The binder covered a surface of a DUF6894 domain-containing protein from Alphaproteobacteria where one face of a helix lay beside a strand and loops, mixing hydrophobic and charged side chains. The binder was an antibody Fv, numbered sequentially along each chain; its residues are marked VH or VL. All structures and binding outcomes were computed predictions, not measurements.

Target: MPHYHFNVHDGASTLDREGMFLADISAARRQAMLLAGALLEADTDKQRDGRPWLMEVTNQAGEALFRLDFKLTTNAFGPSAL

Starting design and first lead: VH: QVQLQESGPGLVKPSETLSLTCTVSGGSITSAMISWGWIRQPPGKGLEWIGSILGLRKTTYNPSLKSRVTISVDTSKNQFSLKMNSMTAADTAVYYCARIGPPIDPDDGLQRGQYIGYWGQGTLVTVSS VL: QSALTQPPSVSGAPGQRVAISCTGSSANIGPDSYVHWYQQLPRTAPKLLIYGNDKRPSGVPDRFSGSQSGTSASLVITGLQPEDEADYFCQSNVVGTYILVFGTGTKVTVL

Computed backbone of the complex, before any changes:
């Protein structure tokens, strides 16, 4: 069963040293989305600053498989923006 | 293989601050999927969740205790800690540290929620003048 | 948040079946909820018995089973043994949060 690491970068880097065995990359994407939702909900003040937030998911060898990027943009587009 | 062990004082005076530390062995505290938490049990009574920290970032506290509780981590020592201010006699309890999750079960790929897979042995904290 | 409600005690003779209810509200037990069960032997820490409504961890006998329906959950012990005499607690989360909620606890007595 493949082993995945979920590393978070939001001004500070938290490397997931333990990682998790999951059946495939589809399971890793689901886990990444669950974790991202939980962590972003808890960190609303940092998101109001516009600070970038990302999660990079790697295999055991440290090879990047996919990543999630999140940035809250305020002061949106002018009237009629699409 | 993961083991948790509480350490800290067994006796605290009223109005003082409780500080407890949980030492994790057989696994790394640096795990994105795991919450590390604290539960207490007054003698002869039920279990009360105090709070947890998910992925070393998201703290969640019992709303009834939130104003006086802080959970922190020390990755270099593989430890996490509880600080609880303004202790009273009502806070006398056995305090447990806990490993919560992971929410996606690796055995079947199903979400199983926030369960406590590993408990420490517990440490009695008495609040007495 | 209100605790989950459990009967204070249940009892049975060796070999019998006992069931422990765990009753919540839509705020803490619902269609996307997971209920977990813990066994606490005298003067010991609790131990995970059932998680995710119905899954047994390795080492838990198959005479323990769990289920969840509506706003309630149930733990069933078949073939009751003297060593099953303990306190049993259910636990869930407040829906949409990471706030854990325990049941009031049930003492199982083996007659």

The first step combined VH Ala32 to His, VH Leu54 to Met and VL Tyr98 to Phe, and predicted binding was weaker than the current lead's. The original residues had rested, respectively, on the target's Phe6 and Asp16, Leu35 and Leu39, and Ala38. The variant could not be placed reliably, so no single replacement could be blamed.

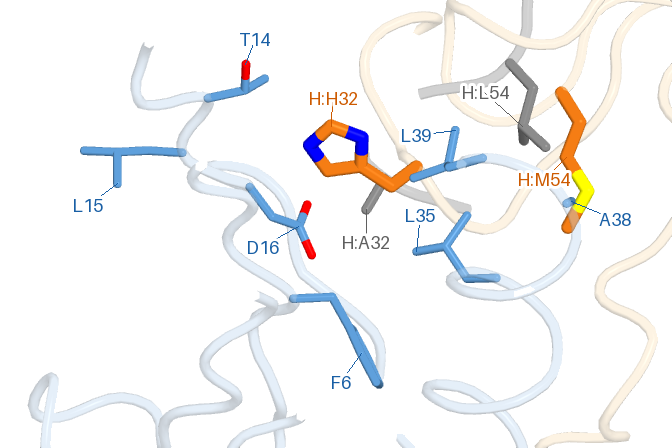
VH Ala32 to His and Leu54 to Met near target Phe6, Asp16, Leu35 and Leu39, with old side chains gray, new ones orange and target residues blue. These views use one predicted model apiece and draw its polar contacts as dashes; the text goes by what most predictions agree on, which may be fewer bonds.

With VH Ser28 to Thr, Ser31 to Tyr and Gly55 to Val, the Fv became a weaker predicted binder. Both serines had contacted the target's Glu18, and the glycine had grazed its Thr14. Larger side chains may have crowded this edge, but the binding geometry was too uncertain to tell.

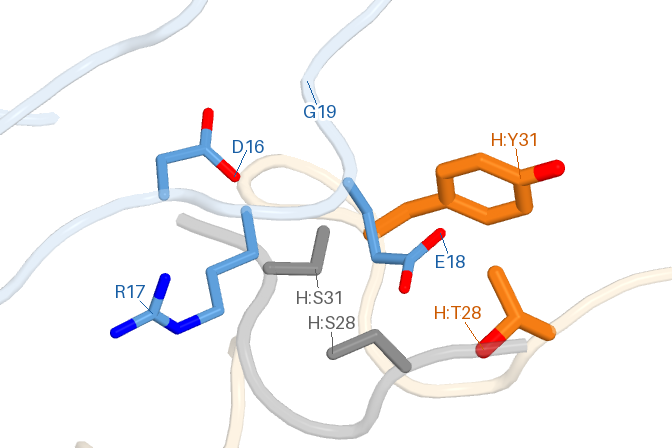
VH Ser31 to Tyr and Ser28 to Thr beside target Asp16 through Gly19.

For VH Ser28 to Asn, Ser31 to His and Leu54 to Trp, predicted binding went down. Bulkier residues again replaced those facing the target's Glu18 and helix leucines, and no dependable pose emerged. The starting design remained the lead.

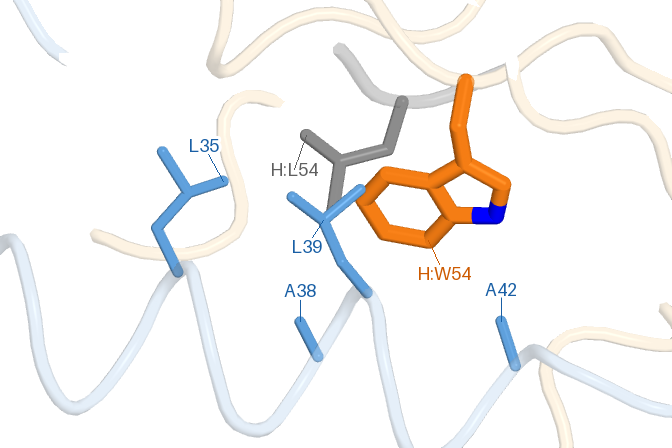
VH Leu54 to Trp near target Leu35, Ala38, Leu39 and Ala42.

Next came VH Gly101 to His, whose predicted binding was stronger, making it the current lead. The glycine had made no lasting contact, and the histidine only brushed the target's Met20. However, VH Arg99 gained a salt bridge to target Glu18 and VH Pro106 a backbone hydrogen bond to Ala23, while VH Ser28 and Thr30 lost contacts with the target's Arg17 and Glu18. The benefit was probably indirect, through a reshaped CDR-H3 loop.

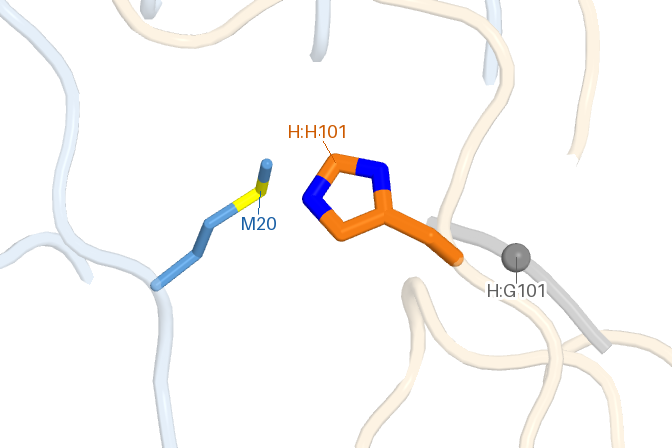
VH Gly101 to His beside target Met20.

Once VH Gly109 to Pro was introduced, the Fv was predicted to bind neither more tightly nor more weakly. Faint contacts with the target's Ala27 and Arg30 disappeared, while VH Thr30 settled against its Thr14. The glycine stayed.

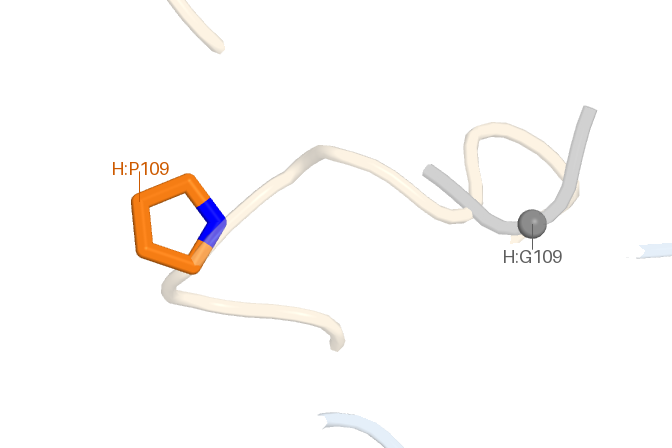
VH Gly109 to Pro, with the old binder laid onto the new pose and no target residue close enough to draw.

With VH Arg57 to Thr, predicted binding fell. The arginine had packed against the target's Val8 and Leu39, formed a salt bridge with Asp10 and hydrogen-bonded to Thr14. Threonine, short and uncharged, only skimmed Leu39, suggesting that this position needed both reach and positive charge.

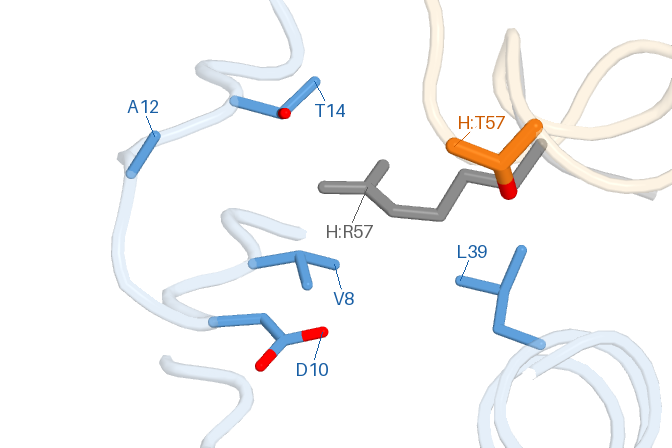
VH Arg57 to Thr among target Val8, Asp10, Ala12, Thr14 and Leu39.

The VH Ile104 to Val variant had stronger predicted binding and became the current lead. Isoleucine had lain against the target's Arg30 and Gln31; valine, one carbon smaller, lay against Met20 and Gln31. Trimming the side chain perhaps let the loop sit more snugly.

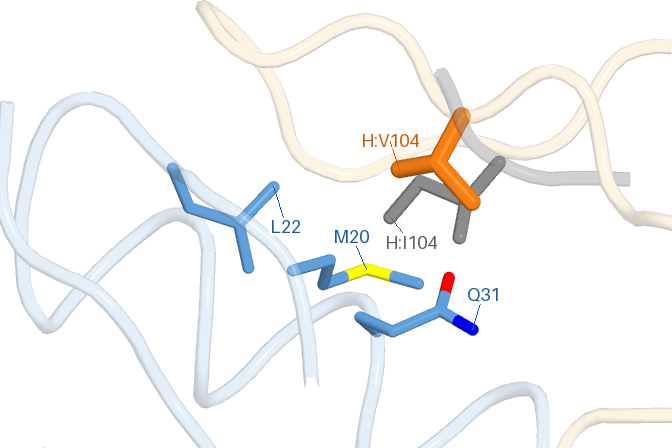
VH Ile104 to Val near target Met20, Leu22 and Gln31, with the old binder laid onto the new pose.

VH Pro103 to Ala made the Fv a tighter predicted binder and was carried forward. Neither residue touched the target steadily, but VH Ala32 gained a backbone hydrogen bond with target Leu15, and VH Leu110 packed against Arg30. Removing proline's ring may have let the backbone adjust, though local contacts offered no explanation.

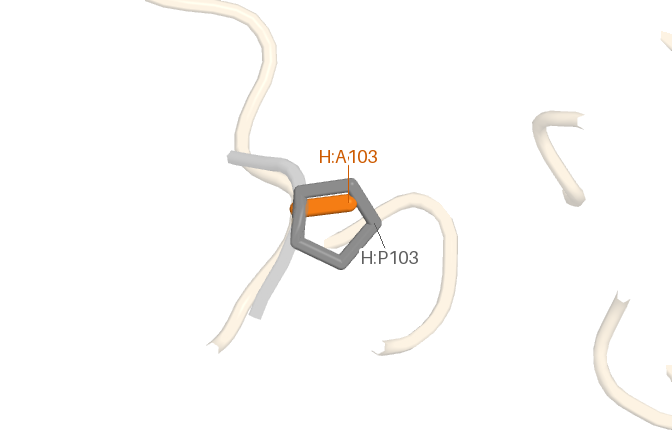
VH Pro103 to Ala, with no target residue close enough to draw.

For VH Gly55 to Ala, VH Asp107 to Tyr and VL Asn93 to Thr together, predicted binding went up, and all were kept. The alanine packed on the target's Leu39, which glycine had only grazed. The tyrosine laid its broad side chain against target Met1 and Ala23, whereas aspartate had only skimmed the surface. VL position 93 made no steady contact either way. Added hydrophobic packing was a plausible cause, but no replacement was tested alone.

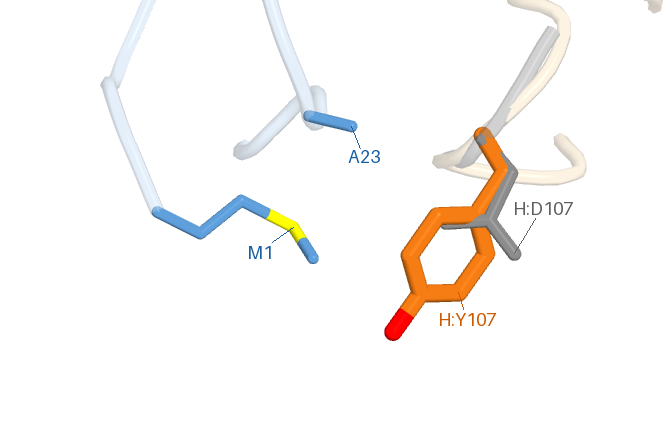
VH Asp107 to Tyr beside target Met1 and Ala23.

The next variant carried VH Gly109 to Leu, and its predicted binding was far weaker than the current lead's. By now the glycine made a backbone hydrogen bond with target Gln31. Leucine instead packed on Ala27 and Arg30, and hydrogen bonds to the target's Leu15, Arg17 and Ala23 vanished too. Since compact proline had been tolerated in an earlier lead, the longer side chain may have pushed the binder out of position.

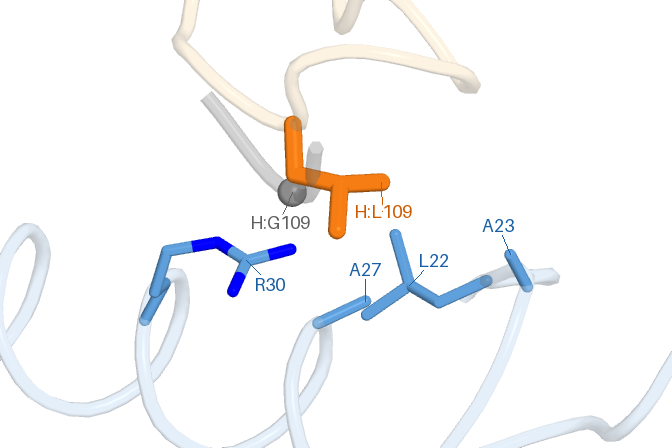
VH Gly109 to Leu near target Leu22, Ala23, Ala27 and Arg30.

Once VH Ala32 to Lys was introduced, the Fv became a much weaker predicted binder. Alanine had nestled against the target's Thr14 and Asp16, its backbone bonded to Leu15. Lysine packed on Val8 and Thr14, lost that bond and formed no salt bridge with the nearby aspartates. VH Thr30 and Met33 also lost contacts. The site seemed to need a small residue, consistent with the earlier histidine-containing variant.

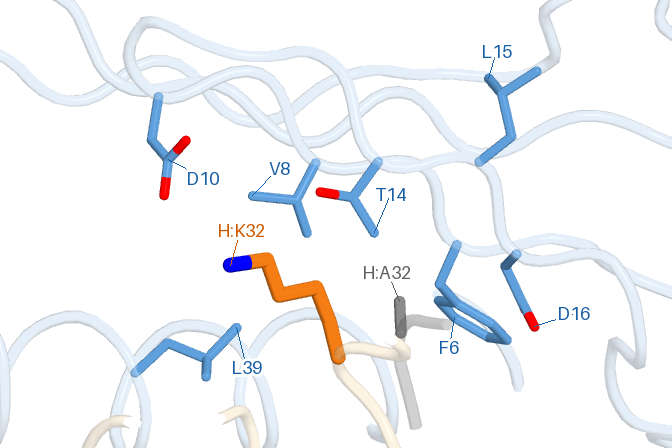
VH Ala32 to Lys among target Val8, Asp10, Thr14, Leu15 and Asp16.

With VH Asp108 to Asn, predicted binding stayed put, as did the lead. Both residues hydrogen-bonded to target Arg30 through their backbone, so the negative charge apparently mattered little.

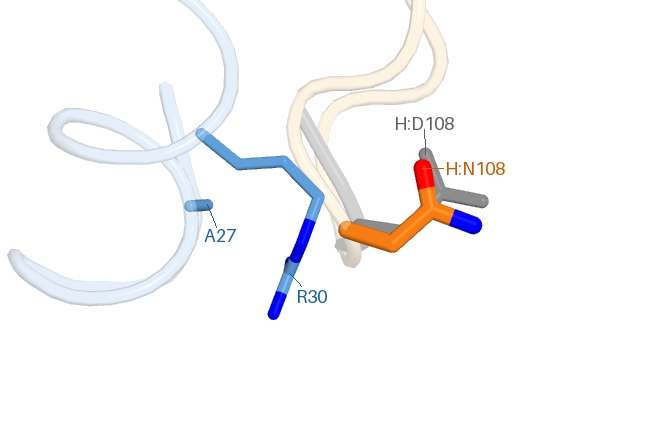
VH Asp108 to Asn near target Ala27 and Arg30.

The variant combining VH Ser28 to His, Ala55 to Pro and Gly109 to Asn had far weaker predicted binding. The original residues had met the target's Arg17 (faintly), Leu39 and Gln31, respectively. Crowding at VH position 109 would echo the leucine result, but without a trustworthy pose the cause stayed unresolved.

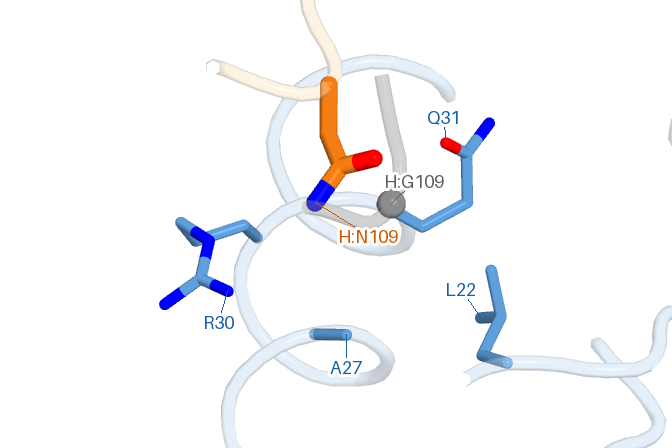
VH Gly109 to Asn near target Leu22, Ala27, Arg30 and Gln31.

VH Met33 to Tyr, Lys58 to Val and Leu110 to Asn together made a weaker predicted binder. Flexible methionine had fitted among the target's Phe6, Asp16, Met20, Gln31 and Leu35; tyrosine added hydrogen bonds to Asp16 and Gly19 but lost Phe6 and Gln31. Valine gave up lysine's salt bridge to target Glu41 and its packing on Ala38, while asparagine traded target Leu34 for Arg30. Any of these could have contributed.

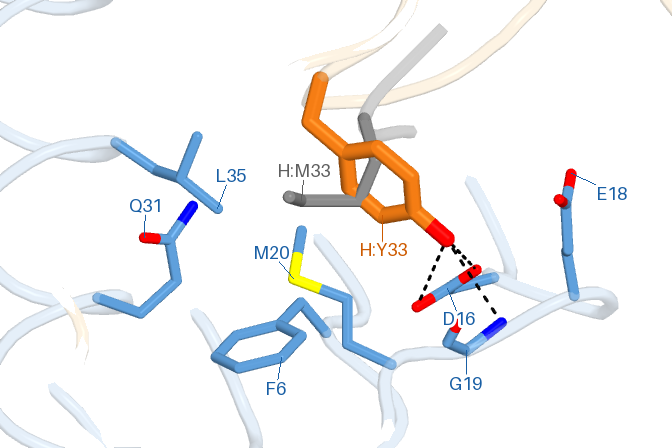
VH Met33 to Tyr among target Phe6, Asp16, Gly19, Met20, Gln31 and Leu35.

For VH Asp108 to Ser, Leu110 to Tyr and Gln111 to Asn, predicted binding rose, and all were retained. Serine preserved the backbone bond to target Arg30. Tyrosine left leucine's contact with target Leu34 to both pack against and hydrogen-bond with Arg30. Asparagine hydrogen-bonded to target Gln31, which glutamine had only brushed, while VH Gly109 lost its bond there. Better pairing with this polar stretch of helix probably helped, though the credit could not be divided.

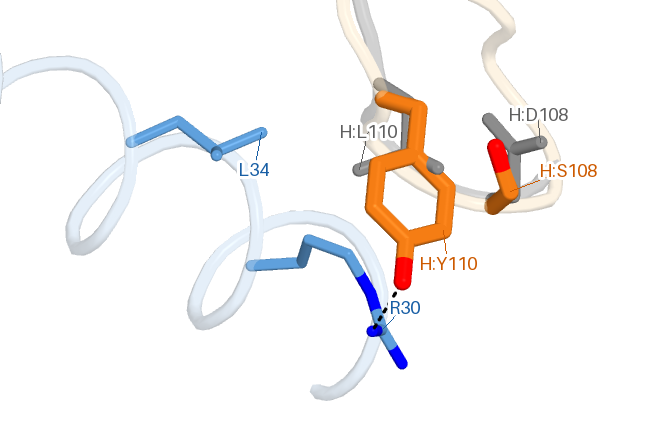
VH Leu110 to Tyr and Asp108 to Ser near target Arg30 and Leu34.

This last variant was the best overall, with a confidently modelled interface and far stronger predicted binding than the starting design.

Final design: VH: QVQLQESGPGLVKPSETLSLTCTVSGGSITSAMISWGWIRQPPGKGLEWIGSILALRKTTYNPSLKSRVTISVDTSKNQFSLKMNSMTAADTAVYYCARIHPAVDPYSGYNRGQYIGYWGQGTLVTVSS VL: QSALTQPPSVSGAPGQRVAISCTGSSANIGPDSYVHWYQQLPRTAPKLLIYGNDKRPSGVPDRFSGSQSGTSASLVITGLQPEDEADYFCQSTVVGTYILVFGTGTKVTVL

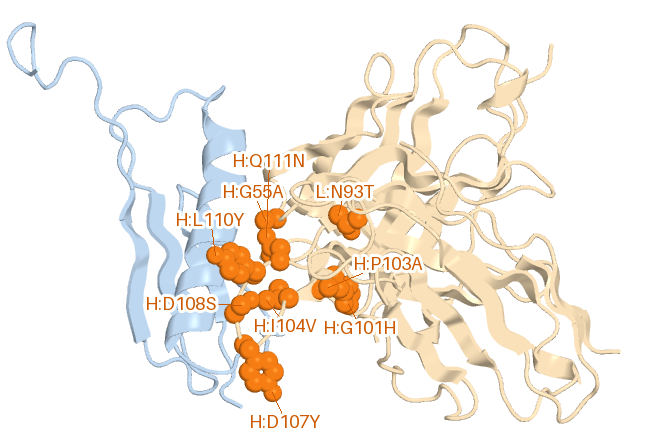
The final complex, with the target pale blue, the binder pale orange and side chains that differ from the start as orange spheres.

The predictions favored a long, positive side chain at VH 57 for the target's Asp10, and a small one at VH 32, whose backbone paired with target Leu15. The best design also used VH Lys58 and Arg99 for target Glu41 and Glu18, and covered the hydrophobic patch around Phe6, Met20, Leu35 and Leu39 with VH Met33, Leu54 and Ala55.

In CDR-H3, the predictions favored VH His101, Ala103 and a compact Val104. Within combinations, they also favored VH Tyr107 against target Met1 and Ala23, and hydrogen-bonding partners at VH 110 and 111 for Arg30 and Gln31. They argued against shortening VH Arg57 or adding long side chains at VH 32 and 109, where new packing came at the cost of backbone hydrogen bonds.